The target is an Ig-like domain of human Protein turtle homolog B. The site is a surface of beta strands and adjoining loops, and the binder is an antibody Fv with a heavy chain (HC) and a light chain (LC). Every structure and outcome here is predicted, and none rests on measurement.

Target sequence: PTFTETPPQYIEAKEGGSITMTCTAFGNPKPIVTWLKEGTLLGASGKYQVSDGSLTVTSVSREDRGAYTCRAYSIQGEAVHTTHLLVQ

Starting design: VH: EVQLVESGGGVVQPGRSLRLSCAASGFTISQFFMHWVRQAPGKGLEWVAVILPEPGDTYYADSVKGRFTISRDNSKSTLYLQMNNLRAEDTAVYYCAREQLHLKPNSTRSIGHFGYWGQGTLVTVSS VL: QSVLTQPPSVSAAPGQKVTISCSGSSSNIGKGRVSWYQQLPGTAPKLLIYDSSSRQSGIPDRFSGSKSGTSATLGITGLQTGDEADYYCGTLDSSLNSIVFGGGTKLTVL

Predicted structure:
Amino acid sequence: PTFTETPPQYIEAKEGGSITMTCTAFGNPKPIVTWLKEGTLLGASGKYQVSDGSLTVTSVSREDRGAYTCRAYSIQGEAVHTTHLLVQ
Amino acid sequence: EVQLVESGGGVVQPGRSLRLSCAASGFTISQFFMHWVRQAPGKGLEWVAVILPEPGDTYYADSVKGRFTISRDNSKSTLYLQMNNLRAEDTAVYYCAREQLHLKPNSTRSIGHFGYWGQGTLVTVSS
Amino acid sequence: QSVLTQPPSVSAAPGQKVTISCSGSSSNIGKGRVSWYQQLPGTAPKLLIYDSSSRQSGIPDRFSGSKSGTSATLGITGLQTGDEADYYCGTLDSSLNSIVFGGGTKLTVL
């Protein structure tokens, strides 16, 4: 799979706000896209909204800073992209 | 530390079934491509099957399609290989293997880089 | 028999260099990335090289890998008696949706 859209290497969000990061992947078969924070798989919750390659981090706090990785995979391979969230 | 420990091997008659287990520790099994690879005595490596990260699509070597089923139980951190209708040519040491997590940012790779292996479990199919 | 072709054996004296070839096709080595494994007698395989040329953590730099076209090569310099083992190449074959291996190469250090 290959990414056709990824976030910048660094992205900023204000404390208390929300930020959306998007990875769009292409391939045959169609790849699955997941998000990880520093190696830990993120699922849908009150903090995280996960949909179709997009991750929204809500109520951003200093604890949300760090490396976020989208991972696209299929039987043909995988692609990863890491974005660092900076909190102001 | 990542560890993989296979079990369930033994001697069985042709046509019978056997289920192999691979106990995994040090990582979340559902996040990784997990494979079975076998090696007949005195022979080379032969890939058998893979289960992908969630939702868990599976792929098999032609030699075992329809007879073997790879699966996992995430709560037990265990990979399985159900082997039905066993044949003499299925005699081998069976290894559980995990894909190397690709950590290089902004990169792509094909699968098939087995960074972690168990010690194997022997299956002997004979009359 | 094997989808990927390796020489059955190679040999050289301690301190010397050897190369082990791995030949495939456009659907496997031509499209994929190659891994190399060392298997010492009585043990499980151990990953040496991934992504065709990257060394796994803990592998000495005297092991190297390369790929050109539909062929891959493992290079070993400064041979030691502890390098006696079977060596396998592997890659994804995209037309088979399967991992394929070479038949293995037995390295003898004399």

Numbering runs sequentially along each chain, not by an antibody scheme. At the start, HC Phe33 and Pro53 lie against target Tyr73, while HC Leu52, Tyr59 and Ile111 and LC Asn97 gather around target Ile75. CDR-L3 meets target Gln76. CDR-H3 pairs backbone to backbone with a target strand, HC Asn106 and Ser107 bonding to Val80 and HC Arg109 to Glu78. Each step modifies the running best, initially this design, and its substitutions are carried forward only if the result scores higher.

Step 1 combines HC Pro53Asp with HC Arg109Lys and scores far below the starting design. The proline, in CDR-H2, rests against target Arg71 and Tyr73, and aspartate replaces its rigid, nonpolar ring with a charge. That may disturb both loop shape and packing, but the variant cannot be placed reliably on the target, so its contacts are unknown.

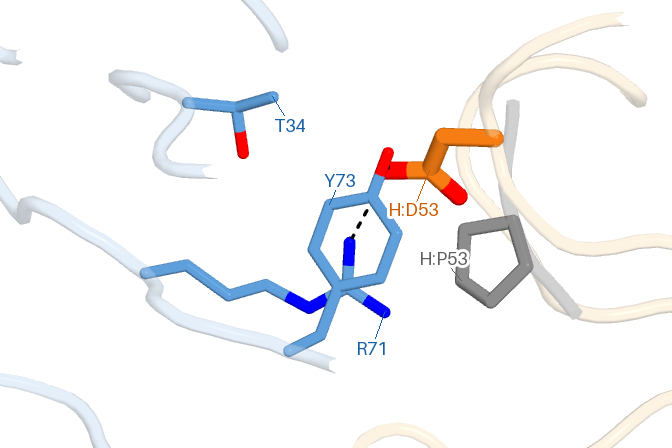
HC Pro53Asp beside target Arg71 and Tyr73, with the old side chain in gray, the new one in orange and target residues in blue. Only one of the repeated predictions is pictured each time, with dashes for its possible hydrogen bonds; a bond that most other predictions lack is treated as absent in the text.

Step 2, HC Arg109Asn with HC Ser110Ile, is predicted to be deleterious. HC Asn109 keeps the backbone bond to target Glu78, and HC position 110 only grazes target Gln76 and Gly77 with either side chain. These unchanged contacts do not explain the decline.

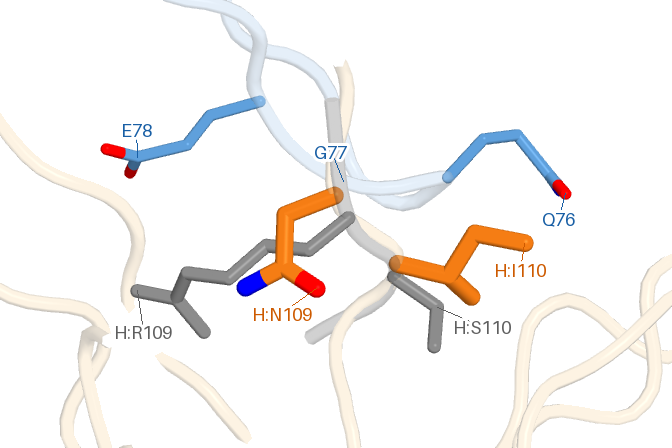
HC Arg109Asn and Ser110Ile near target Gln76, Gly77 and Glu78.

In step 3, HC Gln31Glu, HC Tyr59Phe and LC Leu92Ile together score below the running best. Each keeps its contact, with target Arg71, Ile75 and Gln76 respectively, but LC Asn97 no longer leans on target Ile75. Even conservative changes may loosen the cluster around this hydrophobic residue, though no single substitution can be blamed.

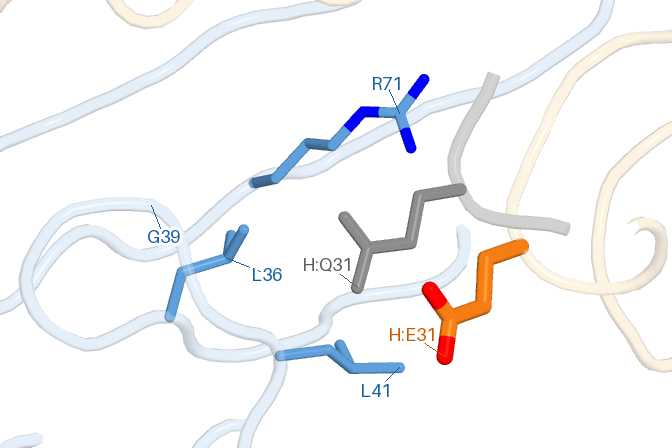
HC Gln31Glu with target Leu36, Leu41 and Arg71.

Step 4 pairs HC Phe33Leu with LC Ser94Asn and is predicted to be severely damaging. In the running best, the CDR-H1 phenylalanine meets target Tyr73, and the CDR-L3 serine has a backbone hydrogen bond with target Gln76. No dependable arrangement emerges for the variant. Leucine is hydrophobic but lacks a flat aromatic face, which may matter beside a tyrosine.

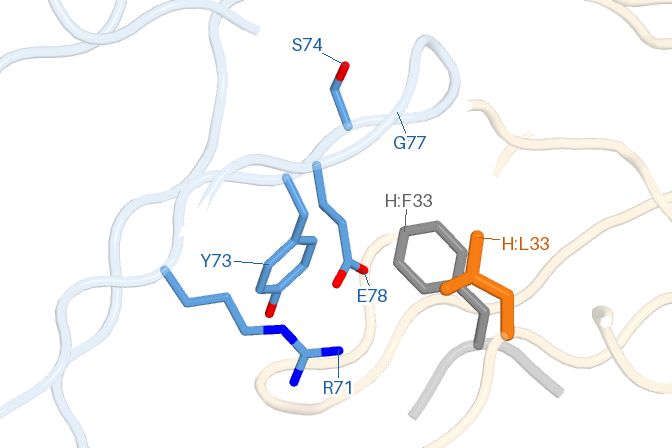
HC Phe33Leu with target Arg71, Tyr73 and Ser74.

Step 5 introduces HC Phe33His and HC Thr108Arg, and scores far below the running best. Histidine offers target Tyr73 a smaller, more polar ring, while arginine puts a long, charged chain where threonine touches target Ala79. The docking is again too uncertain to read. Steps 4 and 5 suggest a preference for phenylalanine at HC position 33, although neither isolates it.

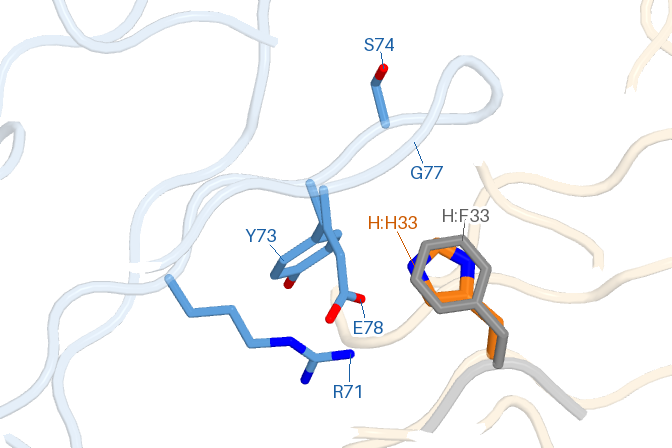
HC Phe33His near target Tyr73, Ser74 and Glu78.

HC Val50Tyr and HC Pro53Tyr make up step 6, which is predicted to be very harmful. The valine makes only glancing contact with target Ile75, whereas the proline sits directly against target Arg71 and Tyr73. Two bulky rings could overcrowd CDR-H2, but there is no trustworthy model of the complex in which to check.

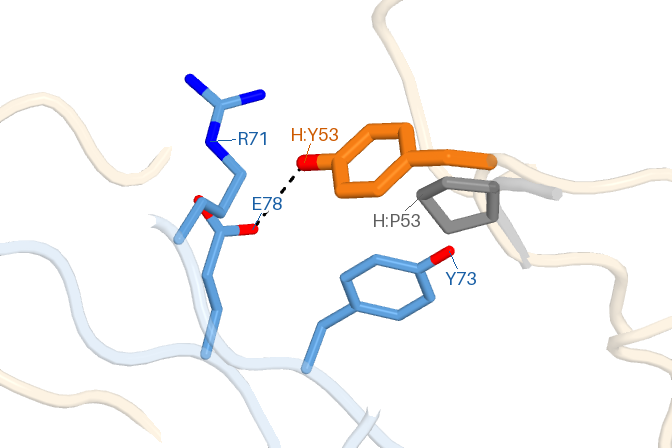
HC Pro53Tyr with target Arg71, Tyr73 and Glu78.

Step 7, HC Gln31Leu with HC Asn106Gln, is predicted to be beneficial. HC Leu31 retains the backbone hydrogen bond with target Arg71 and adds nonpolar contact with target Leu41. HC Gln106, one methylene longer than asparagine, stays against target His81 but trades hydrogen bonds with Val80 and His81 for one to the backbone of Thr82. Its neighbour HC Pro105 also gains backbone hydrogen bonding with target Thr82. The benefit could come from the hydrophobic contact, from pairing farther along the strand, or from both. The two substitutions are carried forward.

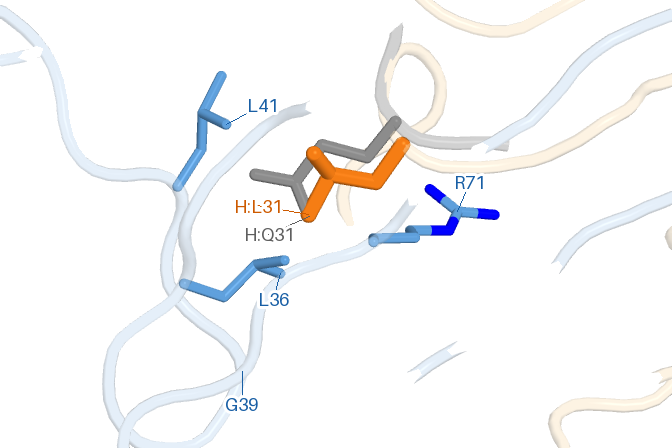
HC Gln31Leu among target Leu36, Leu41 and Arg71.

Step 8 adds HC Leu101Asn and HC Ser107Gly, and scores above the step 7 design. HC position 101 has no persistent target contact before or after. HC Gly107 keeps the backbone bond with target Val80, and HC Gln106 gains a hydrogen bond to target His81. Glycine's conformational freedom may let CDR-H3 settle against the strand, though an indirect effect of the asparagine is also possible. Both join the running best.

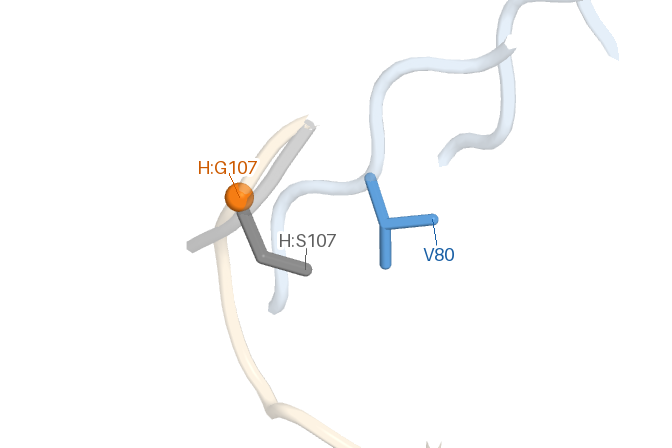
HC Ser107Gly beside target Val80.

In step 9, HC Tyr59Met, Pro105Ser and Ile111Val are predicted to be strongly deleterious. HC Met59 still touches target Ile75, and HC Ser105 preserves the bonds to target Thr82. The shorter HC Val111, however, only brushes Ile75 and its neighbours. LC Asn97 also loses contact with Ile75, and LC Ser94 loses its bond to target Gln76. The likely problem is a looser fit around this target loop.

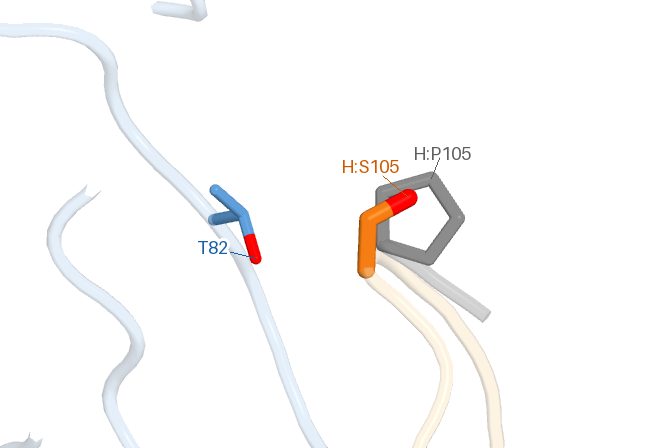
HC Pro105Ser beside target Thr82.

Step 10 tries HC Leu31Thr, Thr108His and Ile111Val, and the result scores below the running best. HC His108 remains against target Ala79 and adds a hydrogen bond to the backbone of target Pro1. Meanwhile HC Thr31 gives up target Leu41, and HC Val111 rests on target Gly77 instead of Ile75. The new polar contact apparently cannot repay the lost hydrophobic packing.

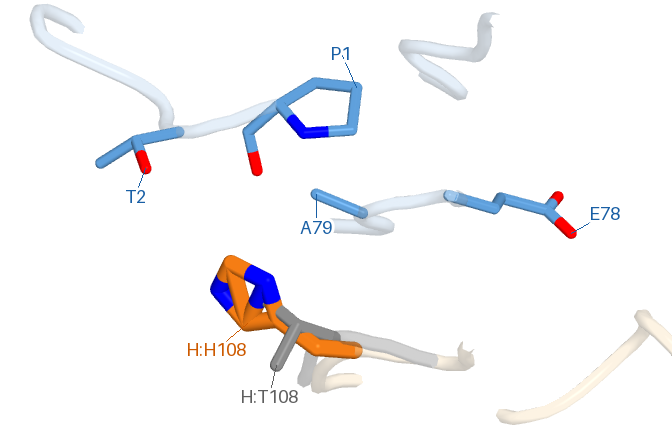
HC Thr108His with target Pro1, Thr2 and Ala79.

Step 11, HC Pro53Thr with HC Ile111Ala, is predicted to be highly damaging. It alters the partners of target Tyr73 and Ile75 at once, and the complex cannot be modelled with confidence. Since valine at HC position 111 already falls short of Ile75, alanine probably does too, but its effect cannot be separated from the loss of proline.

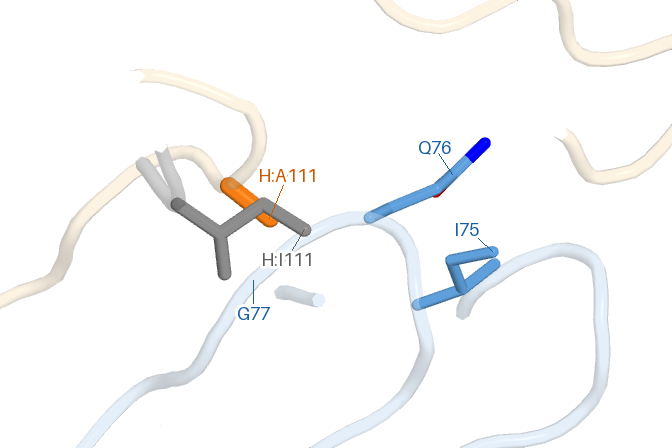
HC Ile111Ala near target Ile75, Gln76 and Gly77.

Step 12 brings in HC Ser30Glu and HC Arg109Tyr, a pair predicted to be neutral. Neither residue at HC position 30 engages the target steadily. In the current running best, HC Arg109 lies against target Glu78 and forms a salt bridge with it. Tyrosine keeps only the backbone bond there and leans on target Val80. HC Leu31 shifts from target Leu41 to Leu36, and HC Gln106 loses its bond to target His81. Gains and losses seem to cancel, and neither substitution is kept.

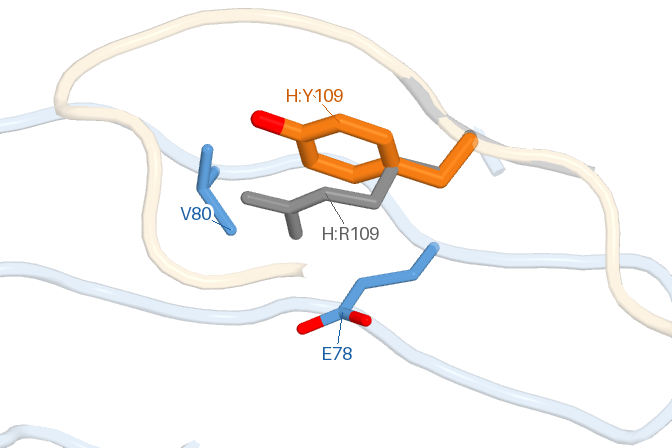
HC Arg109Tyr with target Glu78 and Val80.

With HC Pro53Val and LC Ser94Leu, step 13 scores far below the running best. The original residues contact target Tyr73 and Gln76 respectively, and the variant finds no convincing placement. Valine is small and nonpolar, which hints that proline supplies something more, perhaps its restraint on the backbone.

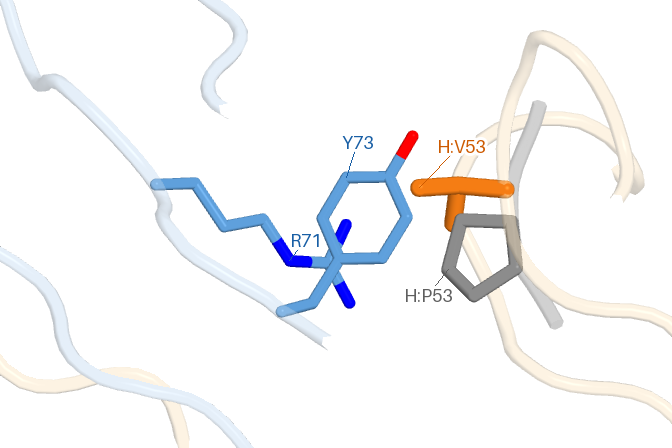
HC Pro53Val beside target Arg71 and Tyr73.

Step 14 combines HC Arg109Lys with LC Ser94Leu and is predicted to be harmful. Despite its positive charge, lysine loses the salt bridge and packing with target Glu78, leaving just the backbone bond. LC Leu94 touches target Gln76 but no longer hydrogen-bonds to it. Either loss may contribute. This complex can still be modelled, so the more drastic results of steps 1 and 13, which each share one of these substitutions, probably stem from replacing HC Pro53.

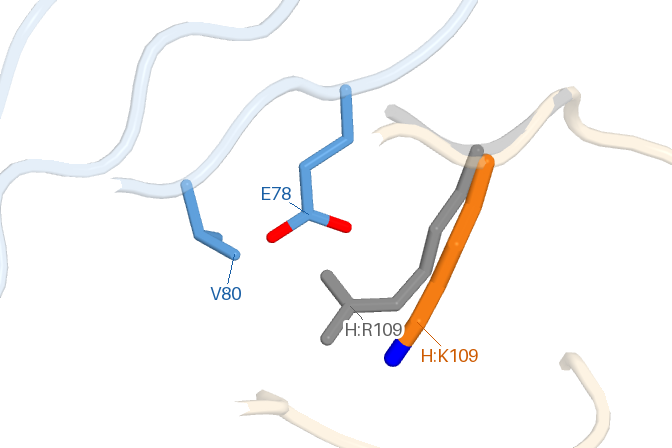
HC Arg109Lys with target Glu78 and Val80.

In step 15, HC Glu54Asp, Pro105Lys and Arg109Tyr are together predicted to be advantageous. HC Asp54 keeps the backbone hydrogen bond with target Tyr73. HC Lys105 loses the bonds to target Thr82, and HC Tyr109 retains only the backbone bond with target Glu78. The gains appear at other residues: HC His102 hydrogen-bonds to Glu78, and HC Leu31 and Leu103 both settle against target Leu36. CDR-H3 plausibly rearranges, giving the glutamate a new partner and covering more hydrophobic surface. No one substitution can take the credit, and all three are kept.

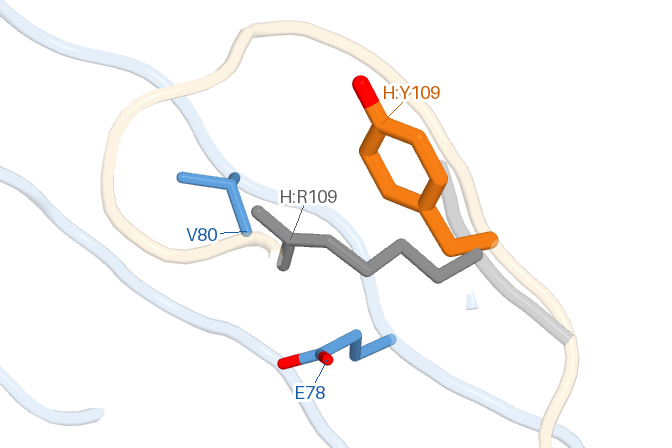
HC Arg109Tyr near target Glu78 and Val80.

The step 15 design is the best overall. It carries HC Gln31Leu, Glu54Asp, Leu101Asn, Pro105Lys, Asn106Gln, Ser107Gly and Arg109Tyr, with the LC unchanged. It scores far above the start, and its interface is predicted with confidence.

Final design: VH: EVQLVESGGGVVQPGRSLRLSCAASGFTISLFFMHWVRQAPGKGLEWVAVILPDPGDTYYADSVKGRFTISRDNSKSTLYLQMNNLRAEDTAVYYCAREQNHLKKQGTYSIGHFGYWGQGTLVTVSS VL: QSVLTQPPSVSAAPGQKVTISCSGSSSNIGKGRVSWYQQLPGTAPKLLIYDSSSRQSGIPDRFSGSKSGTSATLGITGLQTGDEADYYCGTLDSSLNSIVFGGGTKLTVL

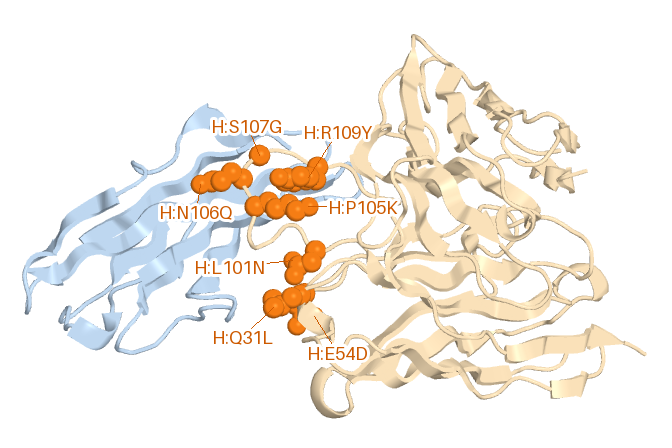
The whole final complex, with the target in pale blue, the binder in pale orange and side chains that differ from the start as orange spheres.

Against this target, the predictions favor a close, largely nonpolar fit around Tyr73 and Ile75. Target Tyr73 is best served by an aromatic HC Phe33 and a rigid HC Pro53. Target Ile75 is enclosed by HC Leu52, Tyr59 and Ile111, together with LC Asn97, whose polar character also suits its hydrogen bond to target Gln76. Leucines at HC positions 31 and 103 extend the hydrophobic contact to target Leu36.

Along target Glu78 to Thr82, the predictions favor backbone pairing with CDR-H3, with glutamine at HC position 106, glycine at 107 and a compact threonine at 108. A salt bridge from HC position 109 appears dispensable, since tyrosine is accommodated, although designs with lysine or asparagine there score lower. Bearing in mind that every step changes several residues, the predictions argue against replacing HC Pro53 or Phe33, shortening HC Ile111, or disturbing the LC contacts around target Ile75 and Gln76.